# Tuning a minibinder against the resC carrier domain

The starting design is a helical minibinder of 89 residues, and its target is the carrier domain of the nonribosomal peptide synthetase resC from Aspergillus sclerotiorum.

Target sequence: ESANPAEENLARLWAQVLERKSESIRRGDNFLSLGGDSLAAMRLVNLAARDLRLTLTVADVFNSPILADQANLLRPLV

Starting design: SEEEVRKEQIVENVQTILKIQYKKAKSSKNPEELMKELKKEFEELIEYFKEELKDDPEFYEAIKRLIKGGENLIFEVLRRKLEGGGEED

Backbone model:
Amino acid sequence: ESANPAEENLARLWAQVLERKSESIRRGDNFLSLGGDSLAAMRLVNLAARDLRLTLTVADVFNSPILADQANLLRPLV
Amino acid sequence: SEEEVRKEQIVENVQTILKIQYKKAKSSKNPEELMKELKKEFEELIEYFKEELKDDPEFYEAIKRLIKGGENLIFEVLRRKLEGGGEED
């Protein structure tokens, strides 16, 4: 049913760290353009590990800031 | 070990943040505003790690020193721009 659960879960975390509504986060949005800064990126990578058990780095966030692209970088927590 | 990998990732993530902010400081056209913003961001980052690493105070102190060291270097760049910025070269 859900075509991309990873994108949906990541969008929820973006909404949390950017203090926005989840429904306002779209797959083509840019984390940095939405106001993501260093603390937001650090919180995001921590939440991905804790809540989703997935690995993401701050470098990943800055190098792939588009939601859909960033979701493709998520890997299982080791 | 998994714990060592996690700590290495935290160090690398913090270093990435400091590198990005250092590059921004070198090219800043508004160093006073950036200094104010970064002071707030680094204070918030330290507070974030105070809670996140509360069970490992030695590592927290290492991370705090890393952030403070990077902050000092970045602010020296910005301070020089405020004192001598705008003249030739």
């Amino acid at each position: 049913e859900s075509a991309n659960p990873a994108e949906e879960n990541l969008a929820r975390l973006w909404a949390q760290v950017l203090e926005r509504k989840s429904e306002s986060i779209r797959r083509g949005d840019n984390f940095l353009s939405l106001g993501g800064d260093s603390l937001a990126a650090m919180r995001l990578v921590n939440l991905a590990a804790r809540d989703l058990r997935l690995t993401l780095t701050v470098a990943d966030v800055f190098n792939s800031p588009i939601l859909a692209d960033q979701a493709n970088l998520l890997r299982p927590l080791v | 070990s998994e714990e060592e990998v996690r700590k290495e990732q935290i160090v690398e993530n913090v270093q990435t943040i400091l590198k990005i902010q250092y590059k921004k400081a070198k090219s800043s056209k508004n160093p006073e505003e950036l200094m104010k913003e970064l002071k707030k961001e680094f204070e918030e980052l330290i507070e974030y790690f105070k809670e996140e690493l509360k069970d490992d105070p030695e590592f927290y102190e290492a991370i705090k020193r890393l952030i403070k060291g990077g902050e000092n270097l970045i602010f020296e760049v910005l301070r020089r721009k405020l004192e001598g910025g705008g003249e030739e070269d």

On the binder's first helix, N13, T16 and I17 gather around target V58, I20 rests on target F62, and Q21 hydrogen bonds to target S38. The second helix sets L45, Y48 and F49 against target M42. All structures and outcomes here are computed predictions, untested by experiment.

## E41K/F49I

Q: How does the starting design respond to E41K/F49I?

A: Predicted affinity falls. Binder K41 turns a like-charge encounter with target D37 into a salt bridge, but I49 only grazes target M42, and binder L45 loses that residue too. The lost packing may outweigh the new charge pair. The starting design remains the running best.

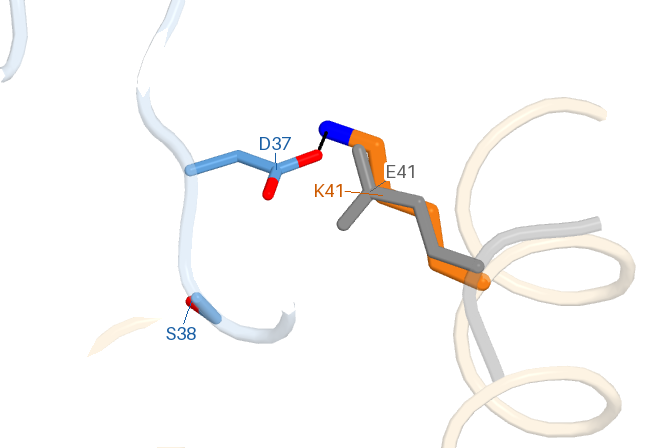
E41K beside target D37 and S38, with the old side chain gray, the new one orange and target residues blue. Throughout, dashed lines are the polar contacts of just the one model drawn; the description keeps to bonds found in a majority of the models.

## K26L/E44L

Q: What comes of K26L/E44L?

A: Predicted affinity rises, making this candidate the running best. Binder position 26 has no lasting target contact, and position 44 only brushes target L39 before and after. Nearby, binder E41 gains packing on target S38 and binder L45 on target L39. The second helix may sit more snugly, though neither mutation can be credited alone.

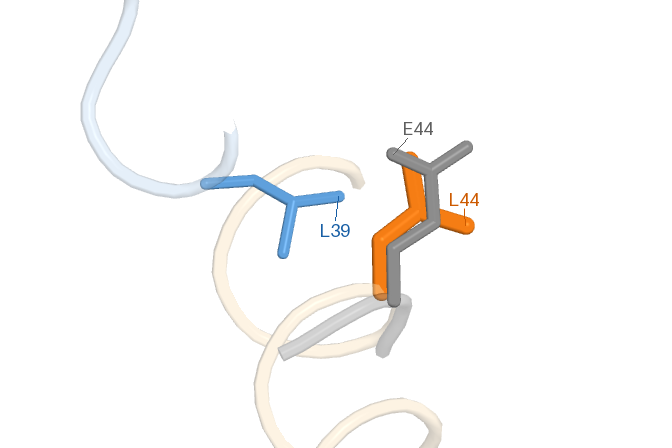
E44L next to target L39.

## N13D/I17F

Q: Where does N13D/I17F lead?

A: To a large fall in predicted affinity, with no reliable binding pose. Binder N13 had packed on target M42 and V58 and hydrogen bonded to the latter's backbone, while binder I17 lay against target S38 and V58. Aspartate lacks asparagine's side-chain hydrogen bond donor, and phenylalanine may be too bulky.

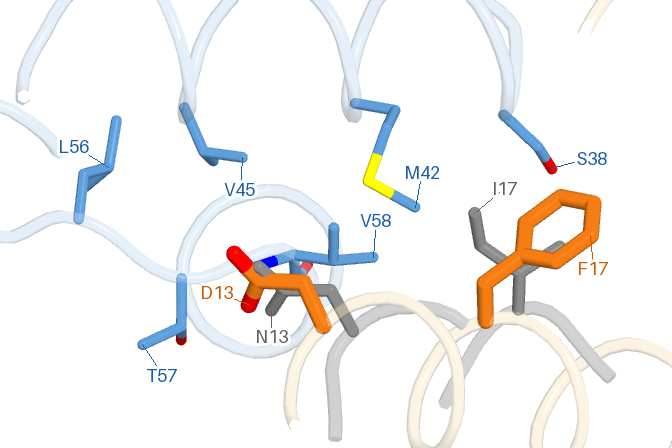
N13D/I17F among target S38, M42 and V58.

## N13I/V14P

Q: What about N13I/V14P?

A: Predicted affinity drops steeply, and the binder's placement becomes uncertain. Isoleucine cannot reproduce binder N13's hydrogen bond to target V58. Binder V14 had no stable target contact, but proline tends to break helices, so either mutation could be responsible.

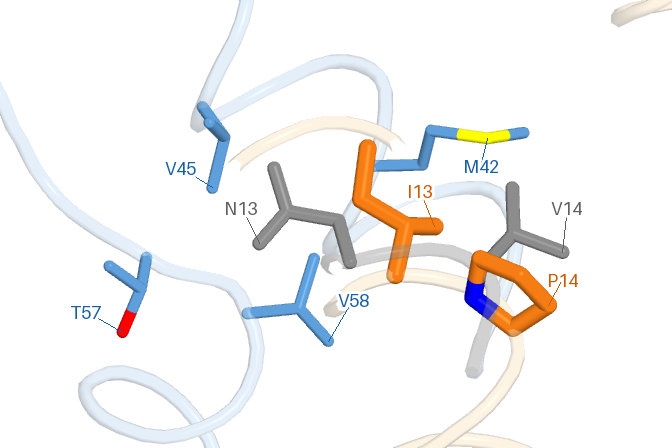
N13I/V14P near target M42, V45, T57 and V58.

## Q9L/E83A

Q: What does Q9L/E83A do?

A: It raises predicted affinity, and both mutations join K26L/E44L in the running best. Binder Q9 had skimmed target T57, whereas L9 packs on target T55. Binder E2 now reaches target L77 and V78, and binder R6 reaches target L77, although the second helix gives up its recent packing gains. Binder position 83 stays off the interface, so a better seated first helix is a plausible explanation.

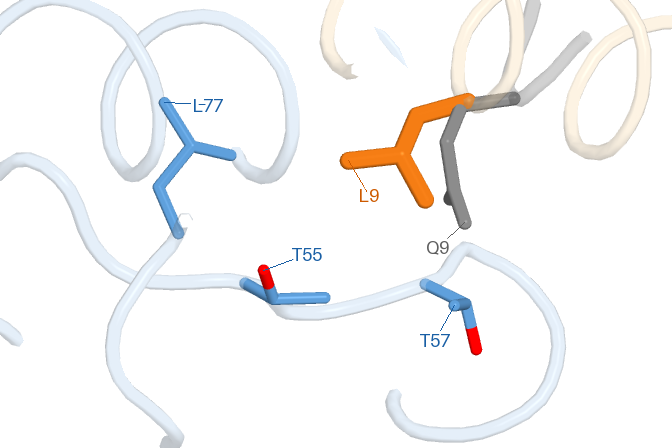
Q9L with target T55, T57 and L77.

## E52Q/E76K

Q: How does E52Q/E76K compare?

A: Predicted affinity is lower, so the running best stands. Binder E52 lightly touches target N46 and R50, and Q52 keeps only the brush with R50. Removing a negative charge near arginine may cost some attraction. Binder position 76 makes no regular contact either way.

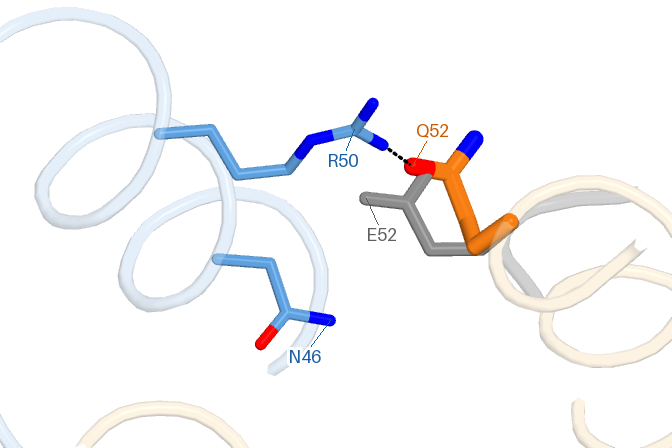
E52Q facing target N46 and R50.

## K68L/G86V

Q: What is the effect of K68L/G86V?

A: Predicted affinity is essentially unchanged, and neither mutation is kept. Binder positions 68, in the third helix, and 86, in the tail, do not engage the target before or after.

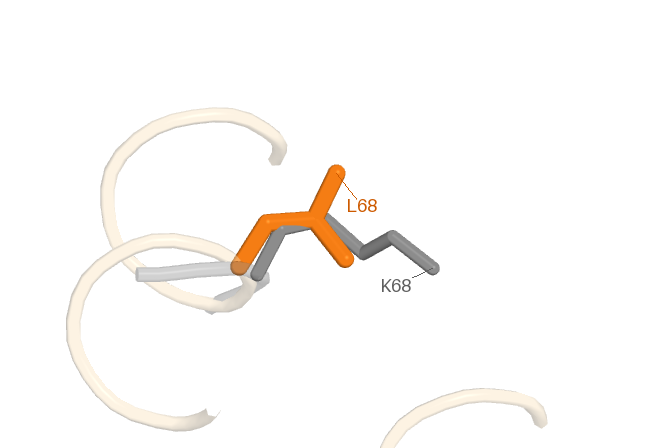
K68L, with no target residue close enough to draw.

## Y48D/R80A

Q: How does Y48D/R80A fare?

A: Its predicted affinity falls. Binder Y48 spreads across target L39, M42 and R43 and hydrogen bonds to target N46. D48 exchanges all this for a salt bridge with target R43, apparently a poor trade even with binder L45 picking up target L39. Binder position 80 is away from the interface.

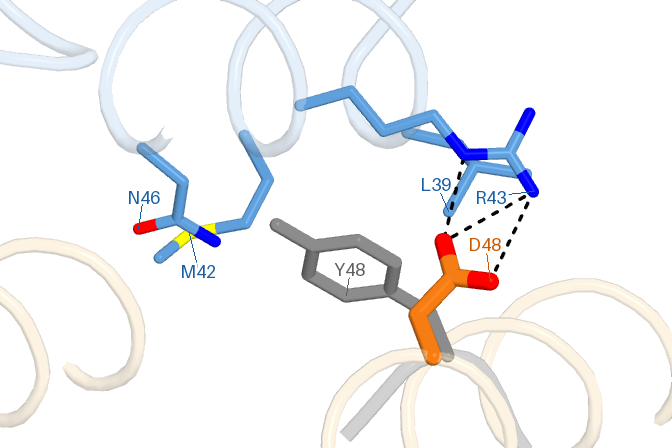
Y48D against target L39, M42, R43 and N46.

## Y48D/E71Q

Q: And Y48D/E71Q?

A: Predicted affinity again declines. Binder D48 forms the same salt bridge, binder R6 shifts from target L77 to A49, and binder position 71 stays clear of the target. Similar results with different partner mutations point to the missing tyrosine as the likely cause.

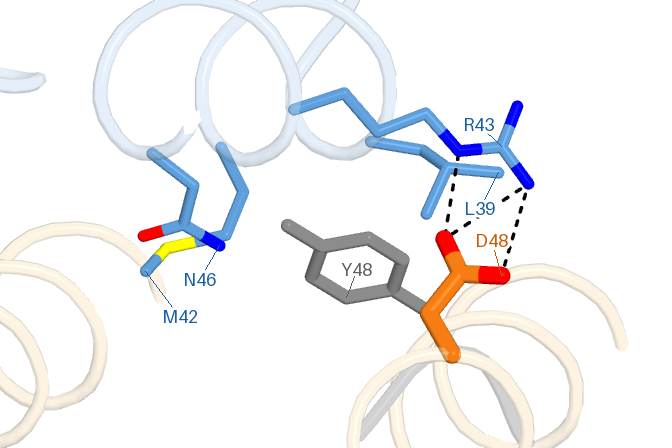
Y48D with target L39, M42, R43 and N46.

## N13I/I17F

Q: What happens with N13I/I17F?

A: Predicted affinity plunges, and no dependable pose emerges. Binder N13 and I17 had both fitted against target M42 and V58. The replacements are more hydrophobic, but that probably cannot make up for altered shape and a missing backbone hydrogen bond.

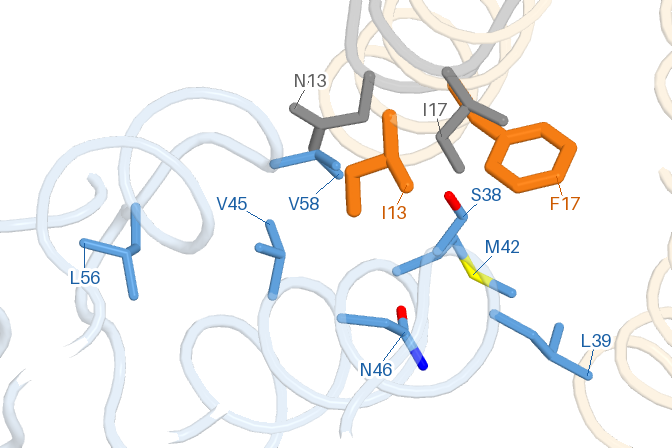
N13I/I17F surrounded by target S38, M42, V45 and V58.

## V5I/E52Q

Q: How does the running best take V5I/E52Q?

A: With a large fall in predicted affinity. Binder I5 loses valine's contact with target L77, and binder E2 and R6 also let go of the target's C-terminal end. Binder Q52 merely grazes target N46, no longer R50. The loosened first helix may explain the size of the drop.

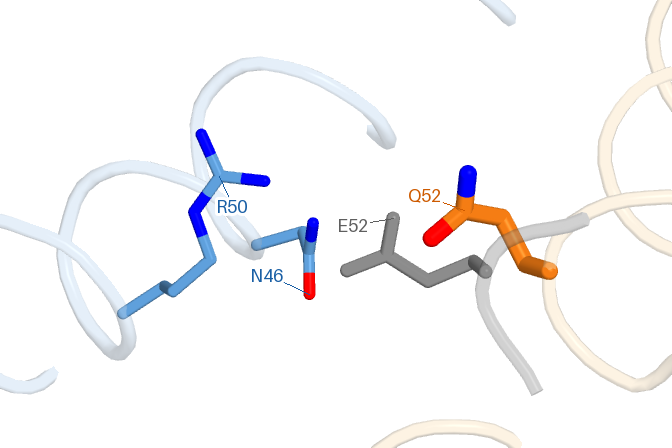
E52Q near target N46 and R50.

## I17E/L44I

Q: What follows from I17E/L44I?

A: Predicted affinity falls sharply. Binder E17 hydrogen bonds to target S38 but gives up isoleucine's packing there and on target M42 and V58. A charge probably suits this greasy spot poorly. Binder I44 also loses leucine's faint touch on target L39.

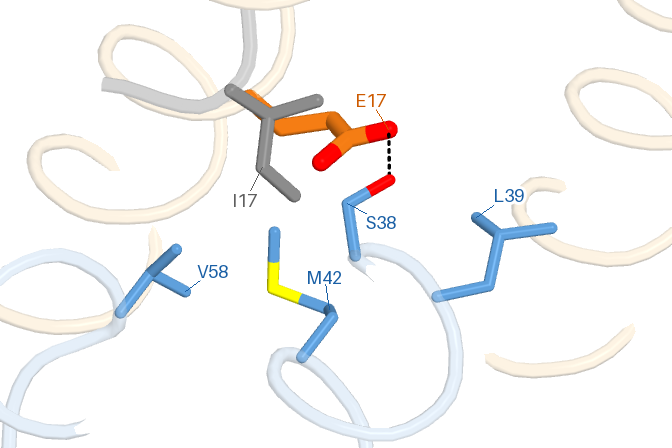
I17E amid target S38, L39, M42 and V58.

## V5I/F49L

Q: Which way does V5I/F49L go?

A: Predicted affinity goes down. This time binder I5 keeps target L77 and adds V78, so isoleucine can fit there. Binder L49, however, loses phenylalanine's packing on target M42, which makes the shorter reach at 49 the likelier cause.

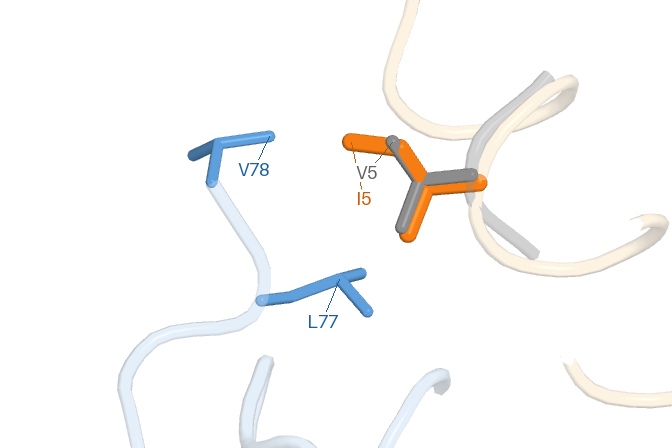
V5I beside target L77 and V78.

## L9Q/I17M

Q: What does L9Q/I17M bring?

A: A steep fall in predicted affinity. Binder Q9 packs on target T57 in place of T55. Binder M17 keeps target S38 and M42 and adds L39, but leaves V58. Binder E2 also loses target R53 and L77, and binder T16 loses target A59, suggesting that the helix shifts.

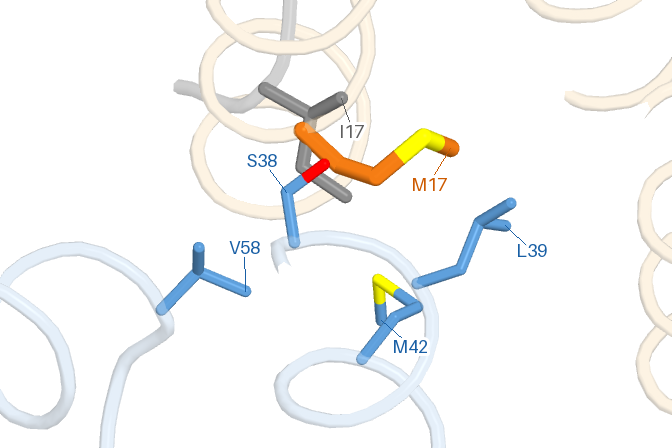
I17M with target S38, L39, M42 and V58.

## Q21H/F49Y

Q: How does Q21H/F49Y turn out?

A: Predicted affinity is far lower. Binder H21 scarcely reaches target S38, where glutamine made a hydrogen bond. Binder Y49 still packs on target M42, but neighbouring Y48 no longer does. Either disturbance could contribute.

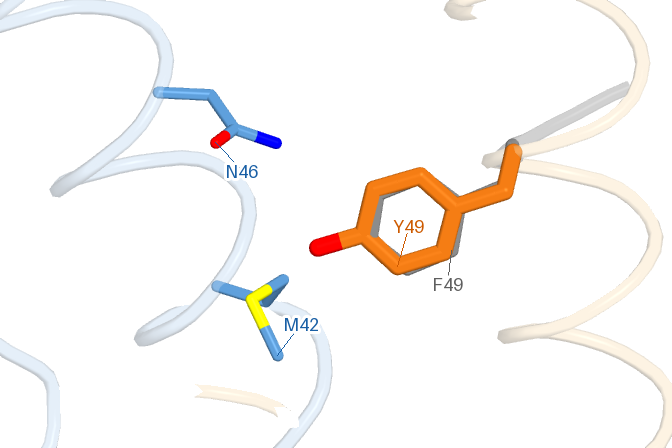
F49Y next to target M42 and N46.

## V14L/I17T

Q: What results from V14L/I17T?

A: Predicted affinity drops heavily. Binder L14 packs on target M42, which valine only brushed, but the smaller, polar T17 retains just target S38. Binder Y48 also comes off target L39 and M42. New contacts from binder R6 and N13 apparently cannot compensate.

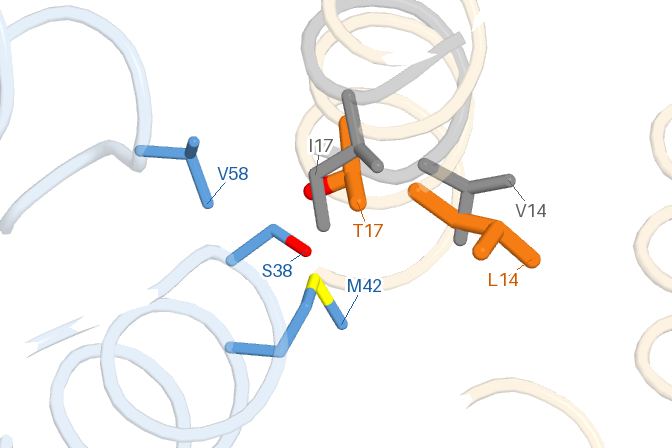
V14L/I17T around target S38, M42 and V58.

## E2Q/L44R

Q: What changes with E2Q/L44R?

A: There is a large fall in predicted affinity. Binder E2 had a salt bridge with target R53 and packed on target L77 and V78, while neutral Q2 holds none of them. Binder R44 packs more firmly on target L39 than leucine did, so the lost anchor at position 2 seems the likelier cause.

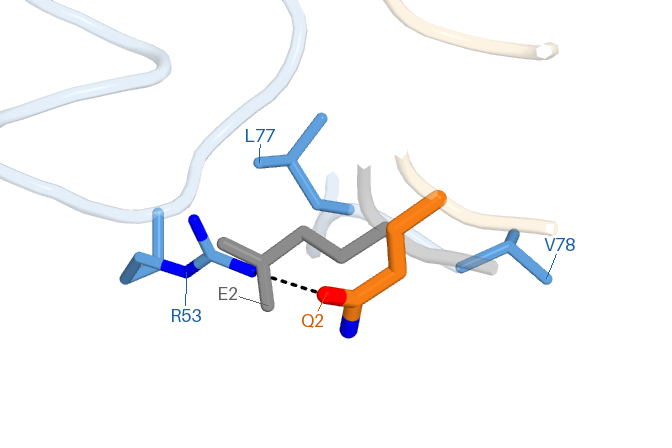
E2Q near target R53, L77 and V78.

## L9T/L45V

Q: Where does L9T/L45V land?

A: Far below the running best in predicted affinity. Binder T9 loses target T55, and binder E2 and R6 release target L77. Binder V45 packs on target S38 and L39 in place of M42, while binder E41 nears the like charge of target D37. Both side chains may be too short to preserve the fit.

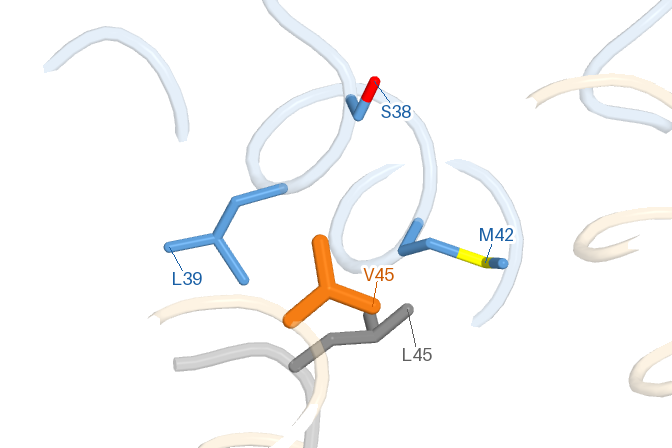
L45V with target S38, L39 and M42.

## The final design

The best design overall carries Q9L/K26L/E44L/E83A. Its predicted affinity is far above that of the start, and its interface is modelled with confidence.

Final sequence: SEEEVRKELIVENVQTILKIQYKKALSSKNPEELMKELKKEFELLIEYFKEELKDDPEFYEAIKRLIKGGENLIFEVLRRKLAGGGEED

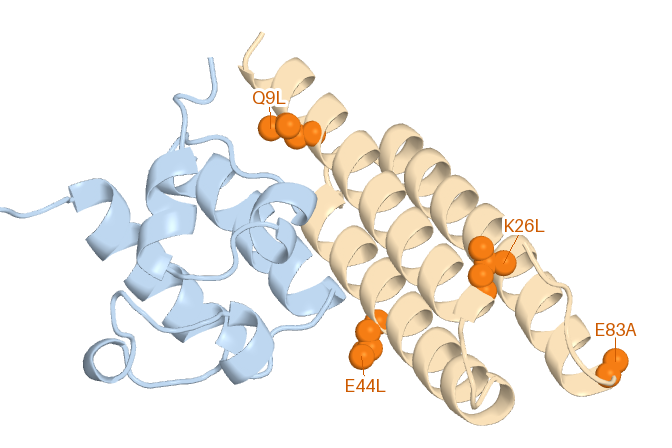
The whole final complex, with the target pale blue, the binder pale orange and side chains that differ from the start as orange spheres.

## What this target wants

The predictions favor a binder that closely covers target M42 and V58. On the first helix, that means the hydrogen-bonding amide of N13 and the branched hydrocarbon of I17, supported by T16, I20 and a Q21 that reaches target S38. On the second, it means leucine at 45 and aromatic rings at 48 and 49, specifically Y48 and F49.

They also favor an anchored start to the first helix, with acidic E2 at target R53, binder V5 and R6 on target L77, and hydrophobic L9 on target T55.

Because the mutations come in pairs, individual roles are inferred. Still, the predictions argue against changing binder N13 or I17, putting proline in the first helix, shortening the side chains that cover target M42, or trading broad packing for a salt bridge.